The target is the DUF1844 domain-containing protein from an Actinomycetota bacterium.

Target sequence: MNMPNNSTTPQESEIDISEAAEALAETRQRLAEIPAEIVVVNHVMGLYELAAIHLSAQPPRLFEAALAIDAVACLVEGLEGRLGDEEATLKLALDNIRIAFVQIKDAMLKEEEETA

Starting minibinder sequence: NLGMSLEEFIARFVIRIIKRKGLDPEQVKIFLAYFSLDTVYAILELLKQSGDGDDDELVETVEDYYEERLRRERRRQ

Here is the predicted structure of the unmutated complex.
């Protein structure tokens, strides 16, 4: 490896491609060291948050929320027995947000009927 | 009904996973990247409110991540 001349500060834009690829590989390795079960659970919670964000909007974005809720349901129900210690908590969360969705939808439908 | 706000529920859930699985600072930041900045803030506030001195390193990690992400979002504006 040829040493840089007497410069003590290499430019960030001049970091070679093999150093960037090595940094990306190390980042991917750190993720891979987390059990997939736990990473998948974290992704399910991210989709749960997405659903909550759309339900909390003013006005609520029901079609967007429904998609996120359905994604959570697919993962929780489709991976039953495979989500480890947090599976029961995720089932409770799914039930709760389904109830919230129906309550908000019903409230919006009643409001629409009163103004129609 | 979970008996708490959705943000609080998510925050408590994520904190439990981090602690139960012993995630290190880099892994914690990977996990936090999945959530909105509001949820990250809720996590930070819950950790500060606990007053558990064992959480000082985790508080520092979450706070550093929150500030870094806040700076990135301001630059995009």
């Amino acid at each position: 490896m040829n040493m840089p001349n007497n410069s003590t500060t290499p430019q960030e834009s001049e970091i070679d491609i093999s150093e960037a690829a090595e940094a990306l590989a190390e980042t991917r390795q750190r993720l891979a060291e987390i059990p997939a079960e736990i990473v998948v659970v974290n992704h399910v919670m991210g989709l749960y948050e997405l659903a909550a964000i759309h339900l909390s909007a003013q006005p609520p974005r029901l079609f967007e929320a429904a998609l996120a809720i359905d994604a959570v349901a697919c993962l929780v129900e489709g991976l039953e027995g495979r989500l480890g210690d947090e599976e029961a908590t995720l089932k409770l969360a799914l039930d709760n947000i389904r109830i919230a969705f129906v309550q908000i939808k019903d409230a919006m439908l009643k409001e629409e009927e009163e103004t129609a | 009904n979970l008996g708490m706000s959705l943000e609080e529920f998510i925050a408590r859930f994520v904190i439990r996973i981090i602690k139960r699985k012993g995630l290190d600072p880099e892994q914690v930041k990977i996990f936090l990247a999945y959530f909105s900045l509001d949820t990250v803030y809720a996590i930070l506030e819950l950790l500060k409110q606990s007053g558990d001195g064992d959480d000082d390193e985790l508080v520092e990690t979450v706070e550093d991540y929150y500030e870094e992400r806040l700076r990135r979002e301001r630059r995009r504006q």

All structures and binding outcomes here are computed predictions, not measurements.

Problem: Hypothetically, would the binder replacements G3L and F35Y make the starting design worse at binding the target or better?

Solution: Far better, by prediction. Glycine has no lasting contact, whereas L3, in the binder's first helix, rests against target A52 and S56. In a binder loop, Y35 keeps phenylalanine's packing against target N42, M45, G46 and E49, and adds hydrogen bonds to N42's side chain and backbone. Either gain could matter, and both replacements carry forward as the running best.

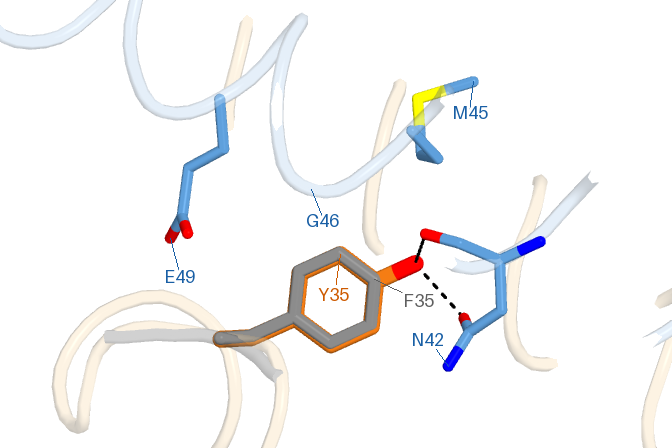
F35Y, with the old side chain gray, the new one orange, and target N42, M45, G46 and E49 blue. Throughout, dashed lines are the polar contacts of just the one model drawn; only those that persist from model to model count as bonds in the text.

Problem: Predict the direction in which F13H, Y34L and Y35R shift the running best's affinity.

Solution: Downward; affinity likely drops sharply. H13 hydrogen-bonds to target E86 but loses phenylalanine's contacts with V41 and L90. L34 cannot make tyrosine's hydrogen bond to target H43, and R35 trades some packing for a salt bridge to target E49. The new polar contacts apparently cannot repay these losses.

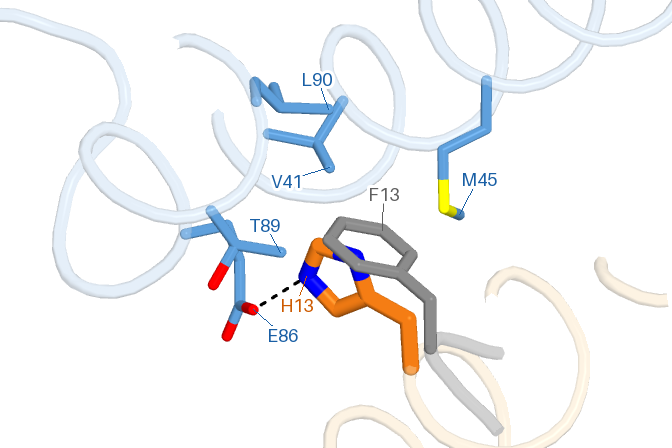
F13H beside target V41, M45, E86, T89 and L90.

Problem: Briefly, what is the expected effect of F9V and I17K?

Solution: They are expected to diminish binding greatly. Binder F9 spans target M45, Y48, T89 and A93, and the small valine holds none of them. K17 gains a salt bridge to target D85, but binder K21 loses its own, so there is probably little compensation.

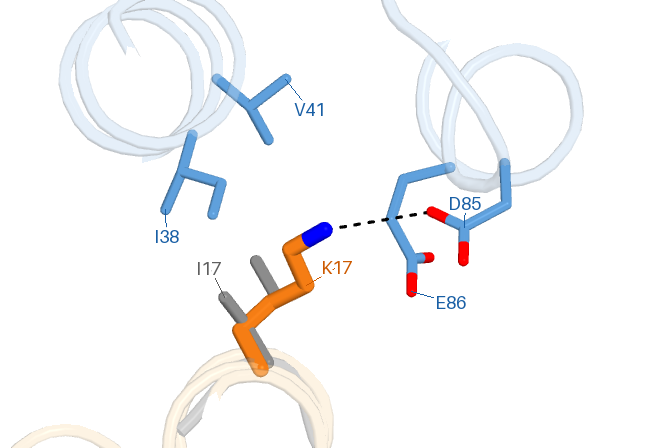
I17K beside target I38, V41, D85 and E86.

Problem: What consequence do L3D and F13R have for binding?

Solution: Predicted binding becomes much weaker. D3 lets go of target A52 and S56, while R13 retains only target M45 and T89. Binder F9 and I10 also lose target M45. Charged side chains seem poorly suited to these largely nonpolar patches.

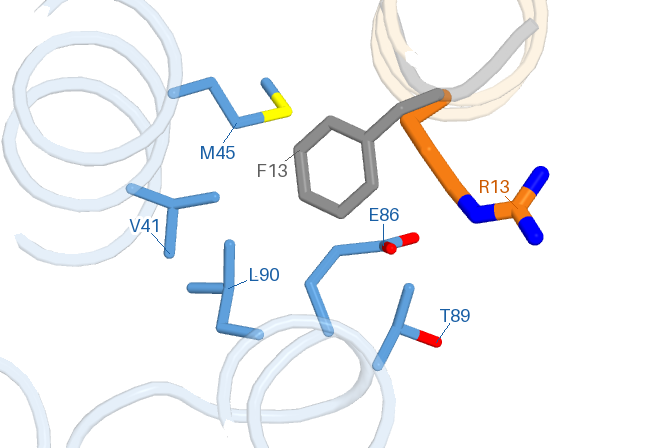
F13R among target V41, M45, E86, T89 and L90.

Problem: Would a mutant with L2N, I17K and I30D bind worse or better?

Solution: Far worse, in the model. Binder L2 only grazes the target, so it has little to lose, and K17 again pairs with target D85. D30 exchanges isoleucine's packing against target T27, R30 and L31 for a salt bridge to R30, while binder D24 loses its bridge to that arginine. The missing packing is a plausible cause.

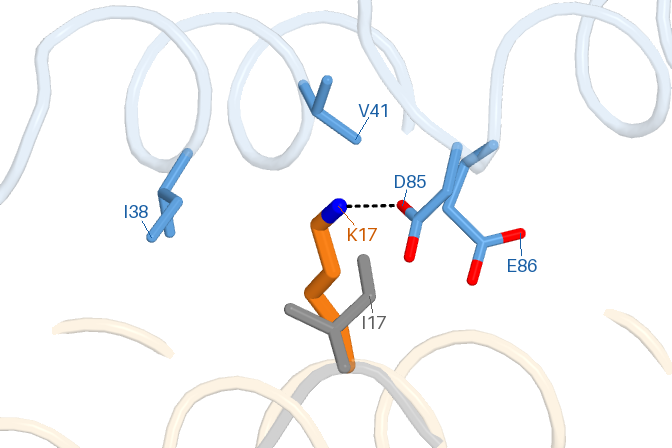
I17K near target I38, V41, D85 and E86.

Problem: Which way do F9V and L23V shift affinity?

Solution: Predicted affinity falls steeply. Of the ring's target partners, V9 keeps only Y48. Binder position 23 merely moves its glancing contact from target I34 to I38, while binder I17 and K21 lose their contacts. Both F9V mutants fare badly, suggesting that this site needs bulk, though neither isolates the replacement.

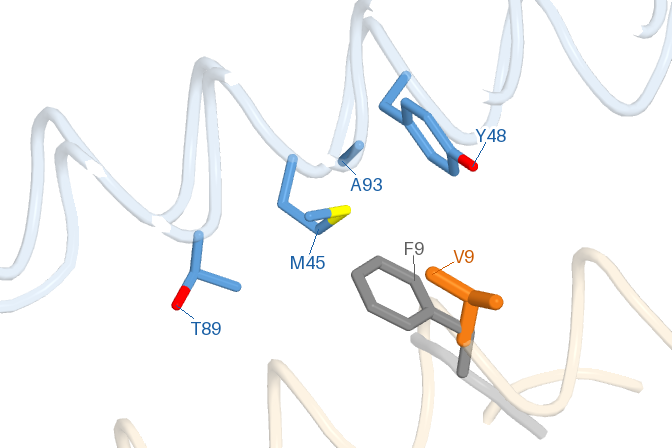
F9V facing target M45, Y48, T89 and A93.

Problem: What should we expect from K21L and S36K?

Solution: Expect greatly diminished binding. L21 still touches target I38 but has no charge to pair with D85. K36 lies against target E49 and I53 and keeps the backbone hydrogen bond to E49, yet loses serine's side-chain bond without forming a salt bridge. Opposite charges do not pair simply by being neighbors.

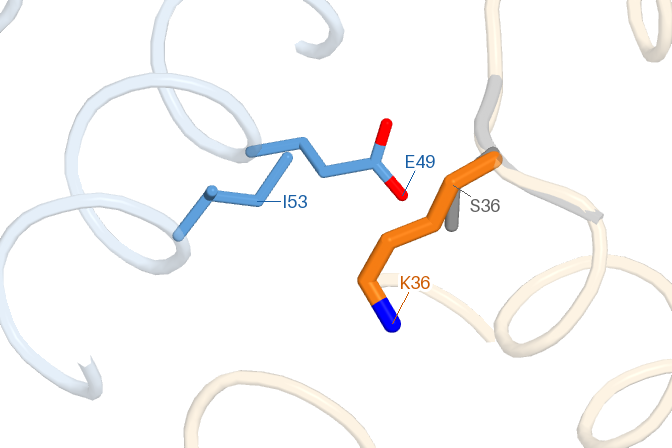
S36K beside target E49 and I53.

Problem: What do L2V, L6K and I17T do to binding?

Solution: Modelled binding becomes weaker. K6 keeps target A52 but loses Y48, T17 only brushes target E86 where isoleucine packs, and V2 gives up already faint contacts. Binder L3 and F13 shed contacts too, suggesting that the first helix sits less snugly.

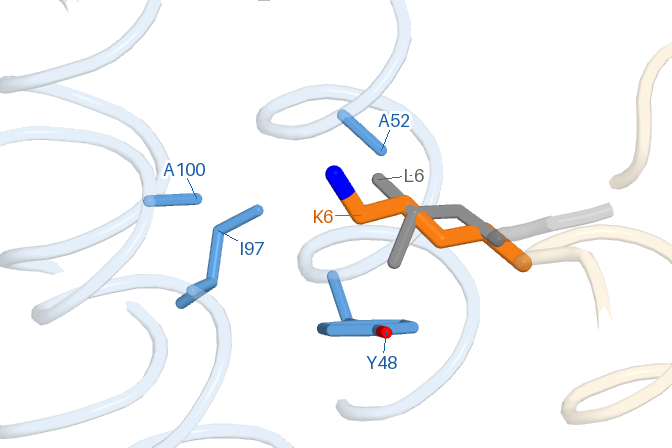
L6K near target Y48, A52, I97 and A100.

Problem: Hypothetically, would F31Y and S36L make binding worse or better?

Solution: Far worse, by prediction. In the running best, F31 lies against target I38 and N42, and S36 hydrogen-bonds to target E49. Tyrosine adds a hydroxyl to accommodate, and leucine removes serine's. The model cannot place this mutant reliably, however, so no new contacts explain the result.

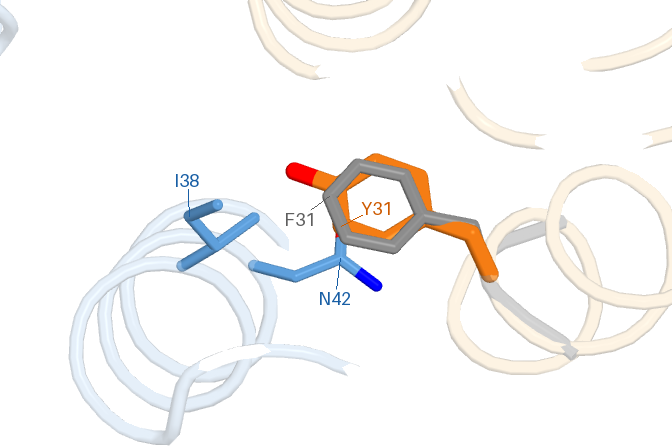
F31Y, laid onto the earlier design's pose, beside target I38 and N42.

Problem: Predict how L3N and I30E shift affinity.

Solution: Downward; a large drop is expected. N3 loses target A52 and only skims S56. E30 scarcely reaches target T27 and leaves R30 and L31, with no salt bridge in return. Both positions seem to prefer hydrophobic side chains.

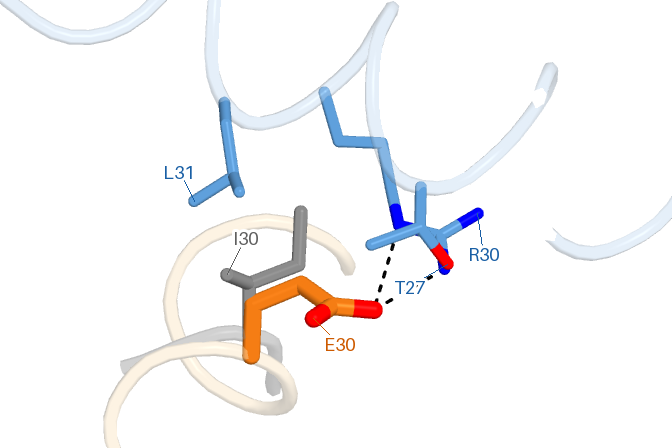
I30E beside target T27, R30 and L31.

Problem: A short answer, please: what is the expected effect of F9R and F13L?

Solution: They are expected to diminish binding. R9 makes only marginal contact with target Y48 and N96, and L13 keeps target M45 and T89 but loses V41, E86 and L90. Binder V14 and I17 now reach target M45, apparently without making up for the rings.

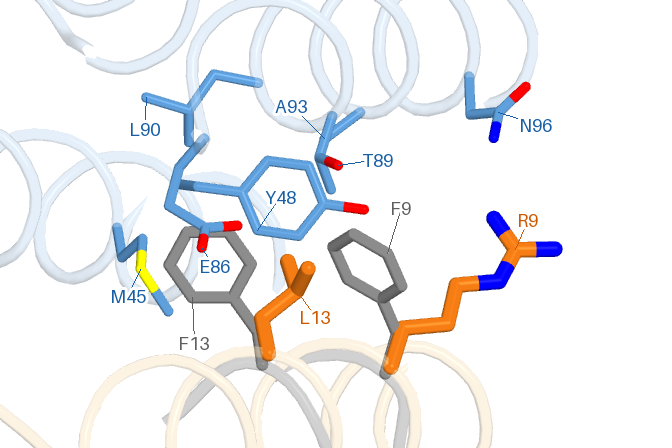
F13L and F9R near target M45, Y48, E86, T89 and N96.

Problem: What consequence do L3I, L23R and E26K have?

Solution: Computed binding becomes weaker. I3 meets target L55 in place of A52, and R23 loses a faint touch on target I34. Binder K26 pairs with the target's own E26 and lies against R30, but binder D24 loses its bridge to that arginine. These mixed exchanges single out no cause.

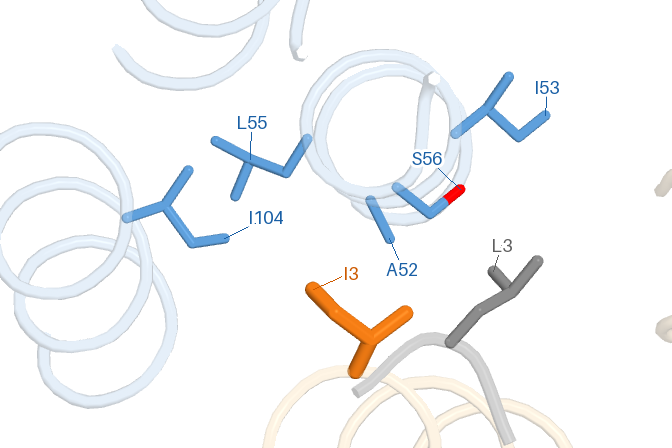
L3I near target A52, I53, L55 and S56.

Problem: Would a mutant with L6F, R20K and K21N bind worse or better?

Solution: Better, in the model. F6 keeps target Y48 and A52, and its larger ring reaches hydrophobic I97. K20 bridges both target D85 and E86, where arginine bridges only E86, perhaps covering for N21, which keeps target I38 but gives up D85. Binder L23 also settles against target I34, and binder Q27 bonds to the backbone of target R30. All three replacements join the running best, their separate shares unknown.

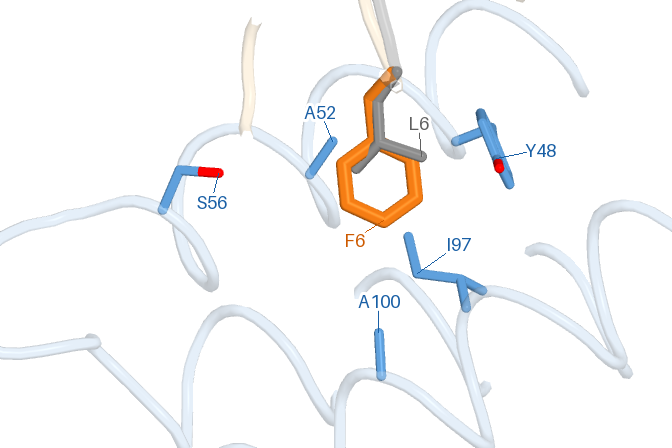
L6F beside target Y48, A52, S56, I97 and A100.

Problem: In which direction do F6M, Y34I and Y35I move the running best's affinity?

Solution: Downward, by prediction. M6 keeps the ring's partners, so the tyrosines are the likelier explanation. I34 loses target N42 and the hydrogen bond to H43. I35 loses its bonds to target N42 and nearly all its packing, just grazing E49.

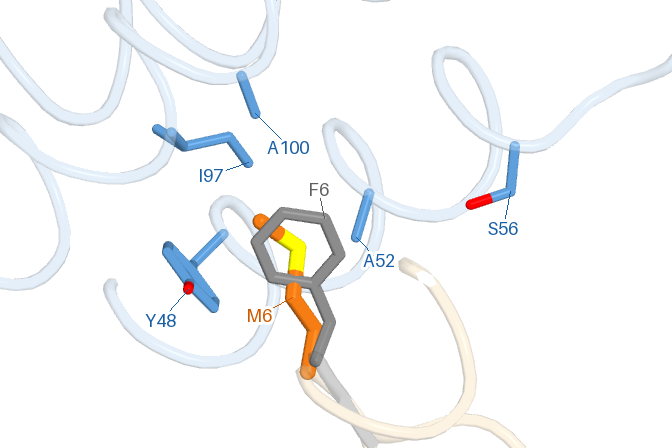
F6M beside target Y48, A52, S56, I97 and A100.

Problem: Briefly, what should we expect from G53P and L70V?

Solution: Essentially no effect on binding is expected. Both positions lie in the binder's fourth helix and have no lasting target contact before or after, which probably explains the indifference. Neither replacement is kept.

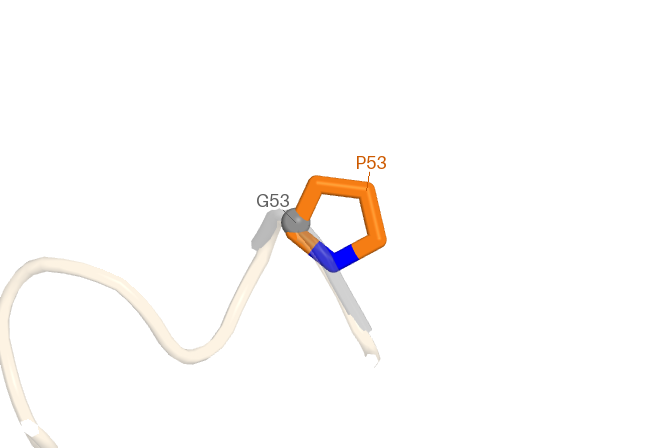
G53P, with no target residue close enough to draw.

Problem: What do Q27R, Y34F and S36L do to binding?

Solution: Predicted binding becomes much weaker. In the running best, these side chains hydrogen-bond to the target at R30's backbone, H43 and E49, respectively. Phenylalanine and leucine lack the necessary hydroxyls, but the mutant's placement is too uncertain to read its contacts. Both S36L mutants share that uncertainty, which casts suspicion on the replacement without isolating it.

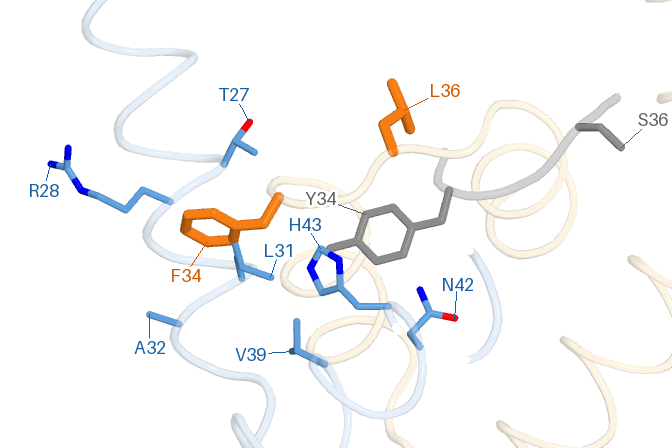
Y34F and S36L, laid onto the earlier design's pose, with target L31, V39, N42 and H43.

Problem: Hypothetically, would N21R and S36A make binding worse or better?

Solution: Worse, by prediction. R21 keeps target I38 and adds a salt bridge to E37. A36 preserves the backbone hydrogen bond to target E49 but loses the side-chain one. That loss seems to outweigh the new bridge, again pointing to serine's hydroxyl.

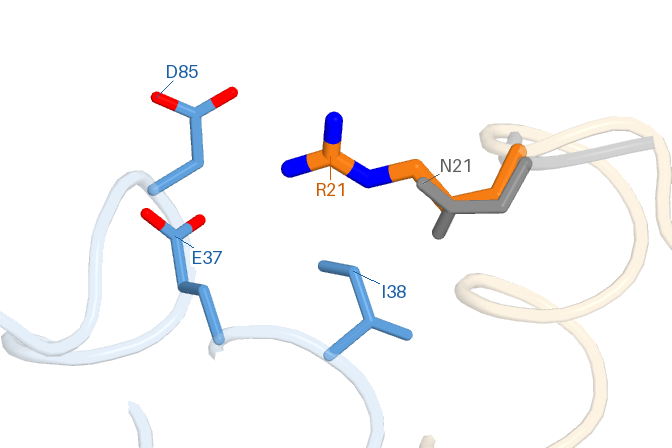
N21R near target E37, I38 and D85.

Problem: Predict which way N21W and Y35H shift affinity.

Solution: Downward; computed affinity drops. W21 adds target P35 to the contact with I38. H35 hydrogen-bonds to target N42 and E49, but its smaller ring packs only against M45 and misses N42's backbone. Binder K20 also loses its bridge to target E86, so several losses may contribute.

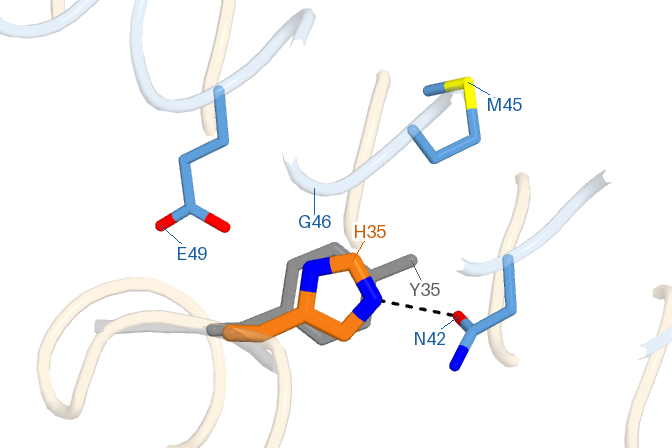
Y35H beside target N42, M45, G46 and E49.

Problem: In short, what is the expected effect of L3M, F6L and K20N?

Solution: Binding is expected to stay about the same. M3 adds target A52 to I53 and S56, though the backbone bond to S56 goes. L6 loses target I97, and N20 loses the bridges to target D85 and E86. Methionine may compensate, or those contacts may be dispensable. The running best stands.

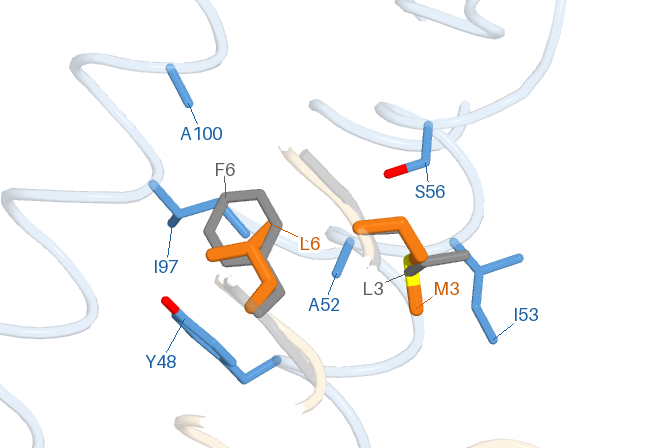
F6L and L3M near target Y48, A52, I53, S56 and I97.

The overall best design carries G3L, L6F, R20K, K21N and F35Y, and is predicted to bind far better than the start.

Its sequence: NLLMSFEEFIARFVIRIIKKNGLDPEQVKIFLAYYSLDTVYAILELLKQSGDGDDDELVETVEDYYEERLRRERRRQ

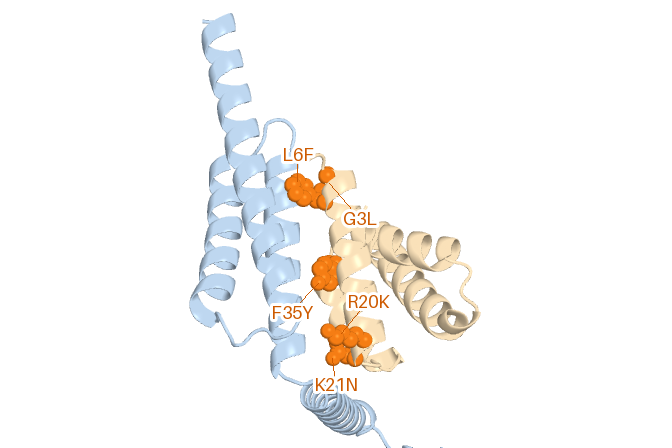
The whole final complex, with the target pale blue, the binder pale orange, and side chains that differ from the start as orange spheres.

What, then, does this target want? Since replacements always come in groups, each preference is an inference. The predictions favor a hydrophobic face on the binder's first helix: leucine or perhaps methionine at 3 near target S56, phenylalanine or leucine at 6 against target Y48 and A52, and phenylalanines at 9 and 13 around target M45 and T89. They also favor binder I30 against target L31, tyrosines at 34 and 35 that both pack and hydrogen-bond at target H43 and N42, and a small serine at 36 bonding to target E49.

A positive binder side chain near target D85 and E86 fits, but appears negotiable. The predictions disfavor shrinking the rings at 9, 13, 34 and 35, putting polar or charged groups at the hydrophobic positions, removing the hydroxyl at 36, and giving up packing to gain a salt bridge.